# Refining a nanobody against a Plesiomonas DUF2750 protein

The target is a DUF2750 domain-containing protein from Plesiomonas shigelloides. The site spans a helical stretch and neighbouring strands, mixing acidic and hydrophobic side chains.

Target sequence: MSQLGNDLQANLALFAAETQQTGVVWGLCQDEVDWLSMESTQFEDGEVMPFWSNEADARVHCDEEWADFVPTPIPLNLFMNEWLLTLTEDGVLLGLNWNTDLEGDELEPEAVAKLFI

Starting nanobody: QVQLVESGGGLVQAGDSLRLACAASGISLMYSDMGWFRQAPGKEREYIARIISVLGKTYYADSVKGRYTISRDNAKNTAYLQMNSLKPEDTANYYCAAIDYLDDDPDPDDFDYWGQGTQVTVSS

The predicted pose of the binder on its target:
Amino acid sequence: MSQLGNDLQANLALFAAETQQTGVVWGLCQDEVDWLSMESTQFEDGEVMPFWSNEADARVHCDEEWADFVPTPIPLNLFMNEWLLTLTEDGVLLGLNWNTDLEGDELEPEAVAKLFI
Amino acid sequence: QVQLVESGGGLVQAGDSLRLACAASGISLMYSDMGWFRQAPGKEREYIARIISVLGKTYYADSVKGRYTISRDNAKNTAYLQMNSLKPEDTANYYCAAIDYLDDDPDPDDFDYWGQGTQVTVSS
């Protein structure tokens, strides 16, 4: 059961709170090498990668066309120190704690870093 | 316990190619950065290449850019360094190194694990 609802700002704040508590970010990965990304809805030719602060919230999306993806942990230190930097270099946006309908903002890595003060 | 074992060194002629391997155990390359360093006699250890955990991105020192390629095979838990167009000044002991992000306090600027090295000698 997902705890993410229609209050997108609350979902985003929960991302920062939960990851700081657990030290873990959850992405969707297939074959231990292929991380899920999709076309941006906000920018032409843009790319966005979704992440969740809770395994169960990521797992609700692992069906139908995403059935081969598995919620996969990323240490928060690796997320902050290498993921955000790499996504900046590649011009890739992040989706944080998108709800069960995949609703949420597409954020630049700099904006994501600011969530942790 | 983490072990890194280099292989593939040897004596080659200038202009030749050589491929080094670094077999890792006790870490997972999915959550690790792998690097190659070298040290020639009387010189400080020199960083030459890194492949990071995130999406397998690669980085090179200017001294080897365009001639060396770092890669990895996660299924074999092994990193590689392909060295092309070798020059006598590439003669050195080559070390594999790693950062394990599953450790308690990893520092991306400080490799914690090191192999014993493999010698590469390039003759003119």

All structures and binding effects here are computed, not measured, and may be mistaken. Each candidate is compared with the parent sequence, the best design so far. Replacements are always in the nanobody, which is numbered sequentially.

## 1. L55I + Y59Q + Y101F

In CDR2, L55 grazes target W35, M49 and W83, and Y59 hydrogen-bonds to target E89. In CDR3, Y101 hydrogen-bonds to target E82. Does binding drop with these replacements?

Prediction: Yes, sharply. No reliable bound arrangement emerges, so contacts cannot single out a cause.

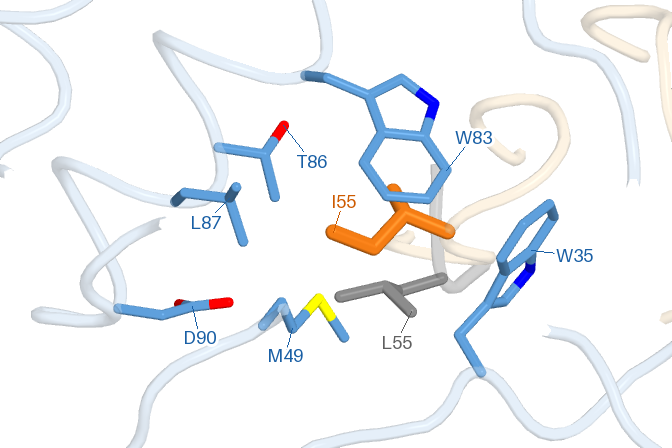
L55I near target W35, M49 and W83, with the old side chain gray, the new orange and the target blue. In every panel, a dashed line is a polar contact in that particular model; the text counts only contacts that most of the models share.

## 2. I52L + V54P + K57R

Within CDR2, I52 brushes target E82 and T86, V54 rests against target E82, W83 and T86, and K57 forms a salt bridge with target D90. How does this set rate?

Prediction: Most likely very harmful. The nanobody's placement becomes uncertain. Proline could distort the loop, but its effect is not isolated.

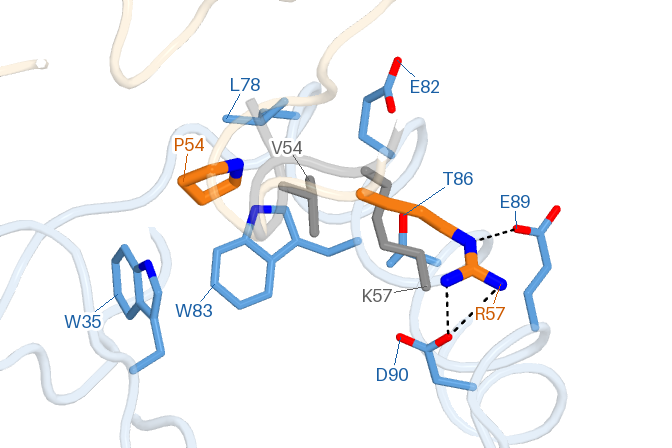
V54P and K57R beside target E82, W83, T86 and D90.

## 3. I52V + L102I

I52 skims target E82 and T86, while CDR3's L102 just reaches target P75. Does this pair compromise binding?

Prediction: Yes, it does. V52 makes no lasting contact and I102 stays peripheral. Binder L55 gains target W83, but binder S53 loses target L78, suggesting that CDR2 shifts.

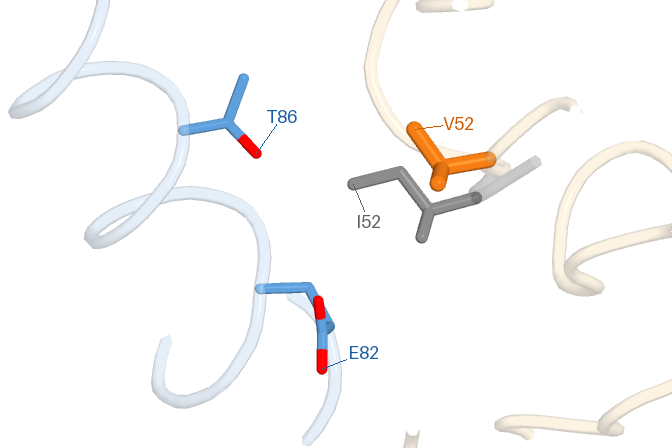
I52V beside target E82 and T86.

## 4. L55V

L55 lightly touches target W35, M49, W83, T86 and D90. Is valine a favourable replacement?

Prediction: No, strongly unfavourable. No convincing complex forms in the model. Valine is shorter and branches nearer the backbone, so this largely hydrophobic patch may need leucine's reach and shape.

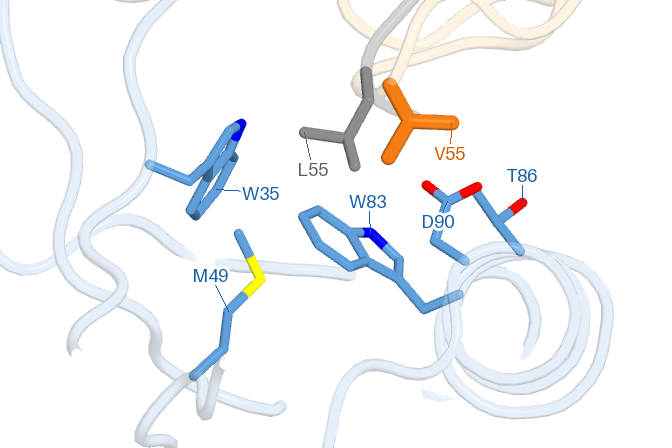
L55V laid onto the parent sequence's pose, near target W35, M49 and W83.

## 5. K57S + Y101F

K57 pairs with target D90, while Y101 lies against target L78 and hydrogen-bonds to target E82. Does binding fall when both change?

Prediction: Yes, steeply. The binding geometry is unresolved. Losing the positive charge, the tyrosine hydroxyl or both may be costly on this acidic surface.

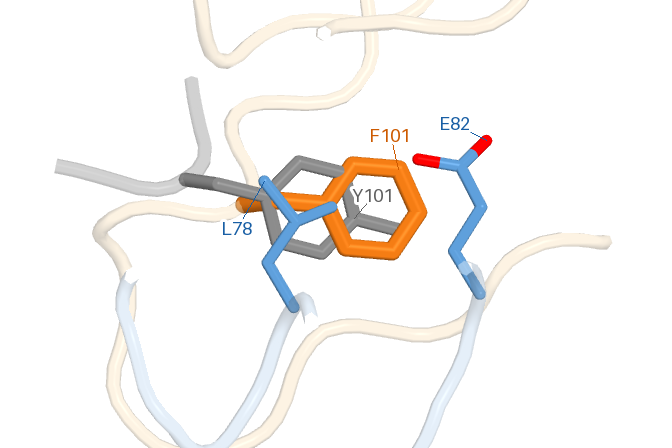
Y101F beside target L78 and E82.

## 6. P106S

P106, in CDR3, hydrogen-bonds to target N77 through its backbone. How does serine rate here?

Prediction: Beneficial, most likely. S106 hydrogen-bonds to N77, as does the backbone of binder Y101 now, and binder L55 settles against target W83. Removing proline's rigid ring may let the loop seat better. This becomes the parent sequence.

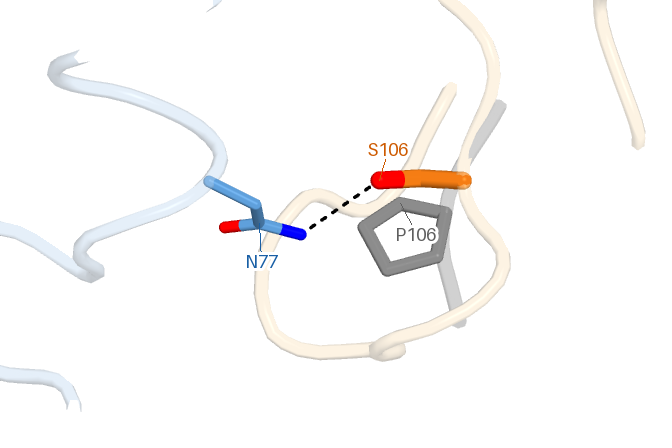
P106S beside target N77.

## 7. L55A + Y101F + D104N

L55 now sits against target W35 and W83, Y101 hydrogen-bonds to target E82, and CDR3's D104 grazes target N77. Do these replacements compromise binding?

Prediction: Yes, binding suffers. A55 only brushes W35, F101 keeps its packing but loses the E82 bond, and N104 remains marginal. Reduced hydrophobic contact and the missing hydroxyl are both plausible causes.

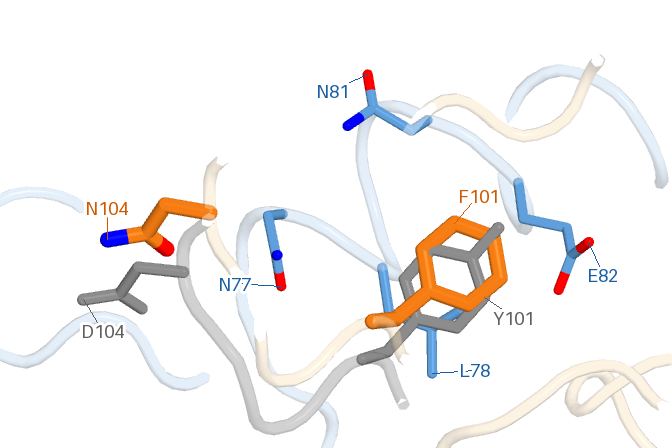
Y101F and D104N near target N77, L78 and E82.

## 8. I52L + D104P + D112A

I52 leans on target E82, D104 skims target N77, and CDR3's D112 has no consistent partner. Is this combination favourable?

Prediction: Roughly neutral. These positions keep similar contacts, which may explain the result, although binder V54 gains target L78. The replacements are not kept.

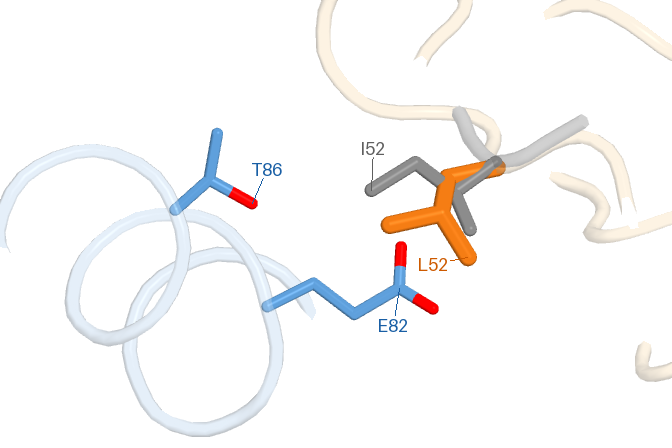
I52L beside target E82 and T86.

## 9. V54S

V54 nestles against target E82, W83 and T86. Does binding go down with serine?

Prediction: Yes, a long way. S54 hydrogen-bonds to target W83 and makes a backbone hydrogen bond with target W35, but stops packing against E82 and T86. Binder S53 loses target L78, and binder L55 trades W35 for T86. In this setting, the new bonds apparently cannot repay the disturbed packing.

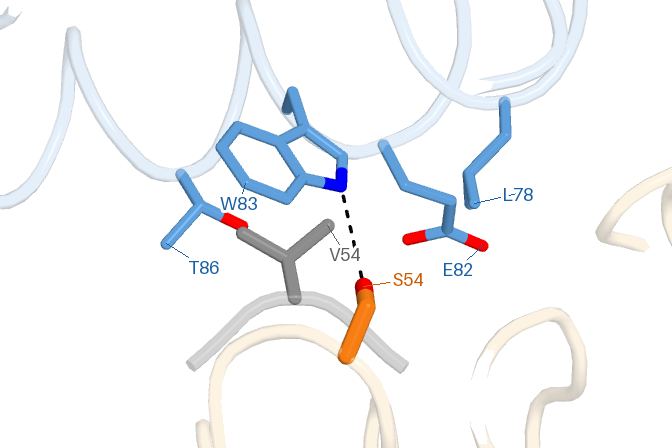
V54S among target L78, E82, W83 and T86.

## 10. D33E + Y101L

CDR1's D33 lies near the similarly charged target E82, and Y101 engages target N77, L78 and E82. How does this pair rate?

Prediction: Very harmful, most likely. No dependable placement results. Glutamate might bring the negative charges closer, while leucine gives up both ring and hydroxyl.

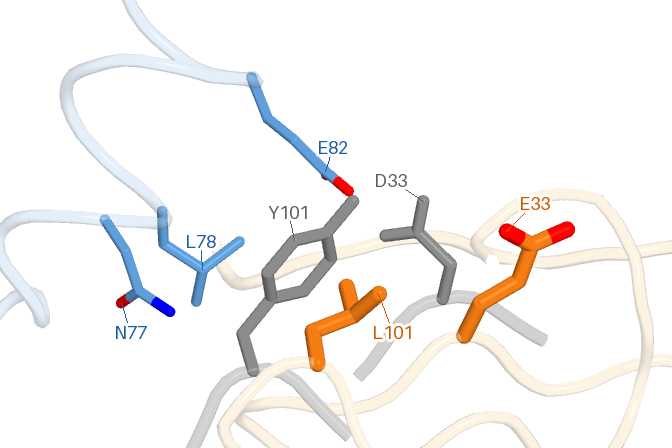
Y101L and D33E near target N77, L78 and E82.

## 11. Y31N + Y101R

CDR1's Y31 covers target P73 and P75 and hydrogen-bonds to the P73 backbone. Y101 lies across target L78 and E82. Does replacing both compromise binding?

Prediction: Yes, severely. The model finds no clear docking position. Lost aromatic packing is a possible reason, despite arginine's complementary charge.

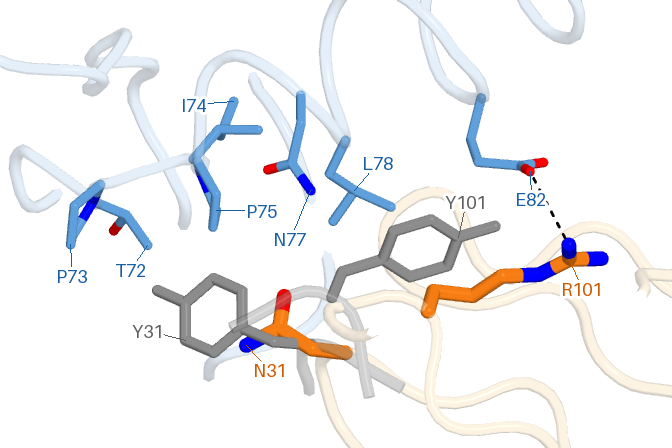
Y101R and Y31N near target P73, P75, L78 and E82.

## 12. I52L + Y101W

I52 touches target E82, while Y101 contacts target L78 and hydrogen-bonds to target N77 and E82. Is this pair favourable?

Prediction: Yes, favourable. L52 stays against E82, and W101 spreads over target N77, L78, N81 and E82. Binder V54 gains L78, though binder S106 loses its N77 bond. The broader ring is a plausible contributor, but neither replacement is tested alone. Both enter the parent sequence.

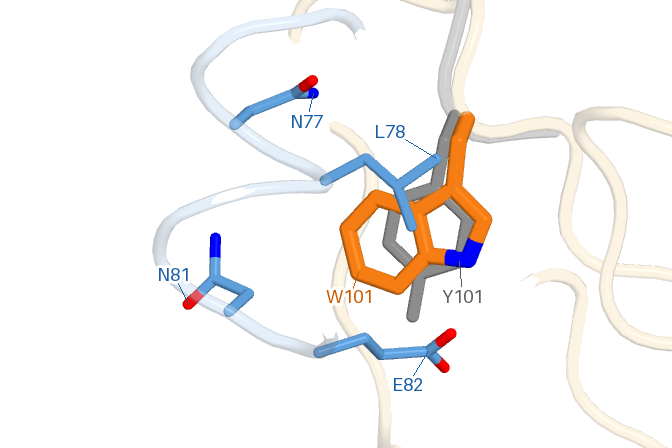
Y101W beside target N77, L78, N81 and E82.

## 13. L52I + L55I

L52 rests on target E82, and L55 on target W35 and W83. Does binding decline with isoleucines?

Prediction: Yes, greatly. The complex is poorly defined. Every candidate with isoleucine or valine at 55 shares this result, suggesting that branching beside the backbone fits badly there.

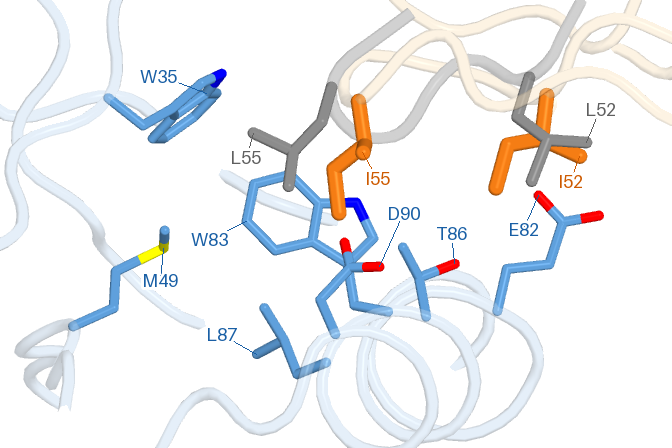
L55I and L52I near target W35, M49, E82 and W83.

## 14. M30F + V54S + P108Y

CDR1's M30 touches target E32, V54 meets target L78, E82, W83 and T86, and CDR3's P108 has no regular target contact. How does this trio rate?

Prediction: Most likely beneficial. F30 spans target C29, E32, W35 and T72. S54 hydrogen-bonds to E82 and T86 while packing against them and W83, and Y108 makes no lasting contact. Binder S53 gains a backbone hydrogen bond with E82, while binder R50 loses its salt bridge there.

V54S alone fares badly in candidate 9, so either its surroundings now suit it or the other replacements outweigh it. All three join the parent sequence.

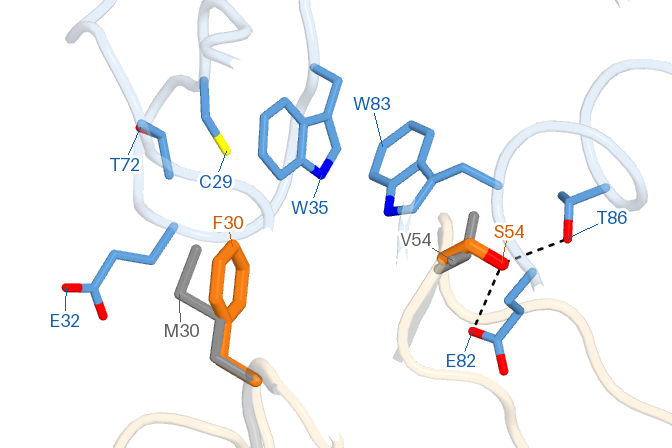
V54S and M30F near target C29, E32, W35, T72, E82 and T86.

## 15. Y59H + L102F

Y59 lies against target E89 and hydrogen-bonds to it, while L102 brushes target P75. Is binding compromised by this pair?

Prediction: Yes, it is. F102 now packs against P75 and binder Y108 against target E82, but H59 scarcely reaches E89. Losing tyrosine's bond probably outweighs the added packing.

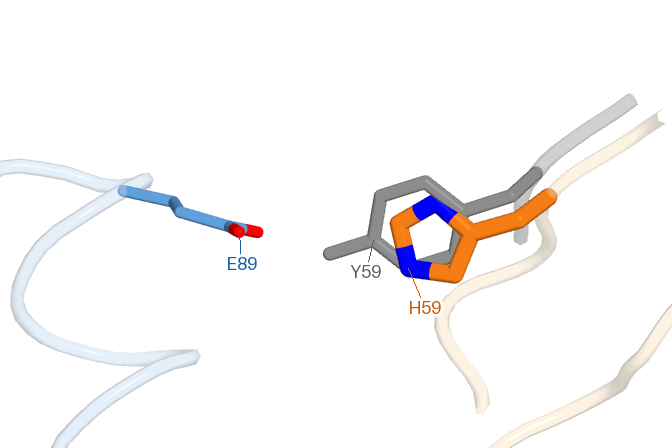
Y59H beside target E89.

## 16. L52H + L55F + K57T

L52 contacts target E82, L55 sits among target W35, M49, W83 and T86, and K57 pairs with target D90. Are these replacements favourable?

Prediction: No, highly unfavourable. H52 hydrogen-bonds to E82 and F55 also reaches target L87, but the D90 salt bridge disappears and binder Y59 leaves target E89. Those polar contacts may matter more than the new ones.

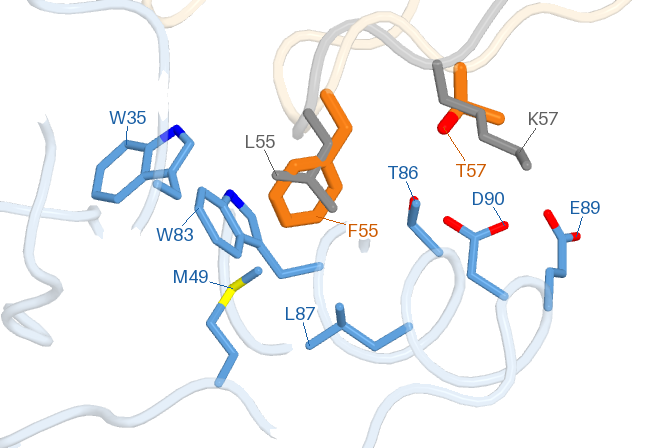
L55F and K57T near target W83, T86, L87, E89 and D90.

## 17. L52N + K57N + W101V

L52 meets target E82, K57 bridges to target D90, and W101 covers target N77, L78, N81 and E82. Does binding drop after these replacements?

Prediction: Yes, drastically. No trustworthy bound structure remains to explain why, though losing both a charge and a large ring could contribute.

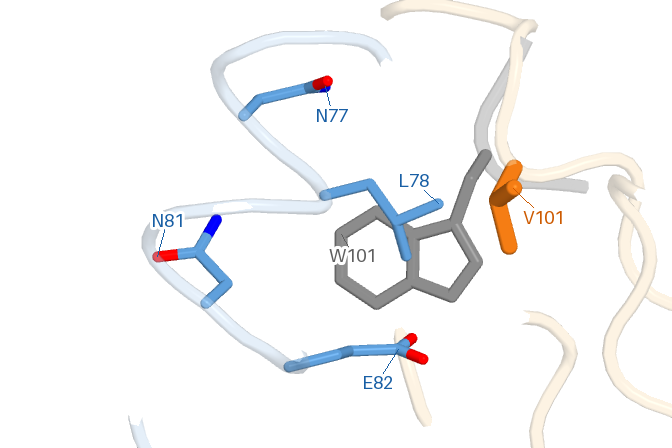
W101V beside target N77, L78, N81 and E82.

## What this target wants from a binder

The best design is candidate 14, carrying M30F + I52L + V54S + Y101W + P106S + P108Y. It is predicted to bind far better than the start, with a confidently modelled interface.

Final nanobody: QVQLVESGGGLVQAGDSLRLACAASGISLFYSDMGWFRQAPGKEREYIARILSSLGKTYYADSVKGRYTISRDNAKNTAYLQMNSLKPEDTANYYCAAIDWLDDDSDYDDFDYWGQGTQVTVSS

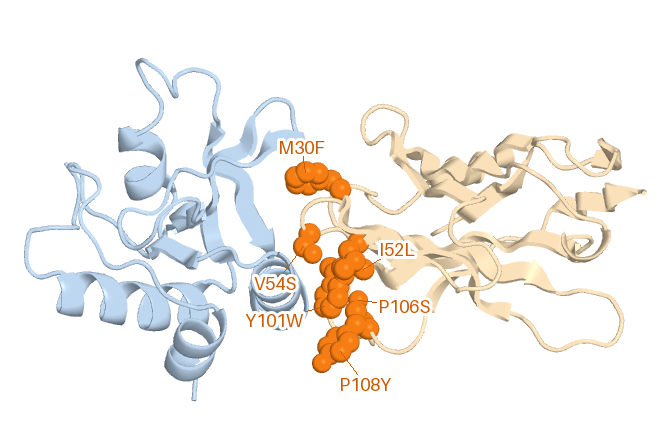
The final complex, with the target pale blue, the binder pale orange and side chains that differ from the start as orange spheres.

The predictions favour aromatic side chains in CDR1 and CDR3: F30 against target W35 and its neighbours, Y31 over target P73 and P75, and W101 along the helix, hydrogen-bonded in the final model to target N77 and E82.

In CDR2, they favour L55 in the hydrophobic patch around target W83, positive K57 opposite target D90, and Y59 reaching target E89. Binder L52, S53 and S54 gather around target E82, although serine at 54 is supported only in this combination.

The predictions argue against shortened or beta-branched side chains at 55, and against combinations that remove the ring at 101 or the contacts with target E89 and D90. Much of this evidence comes from grouped replacements, and extra contacts alone do not guarantee better predicted binding.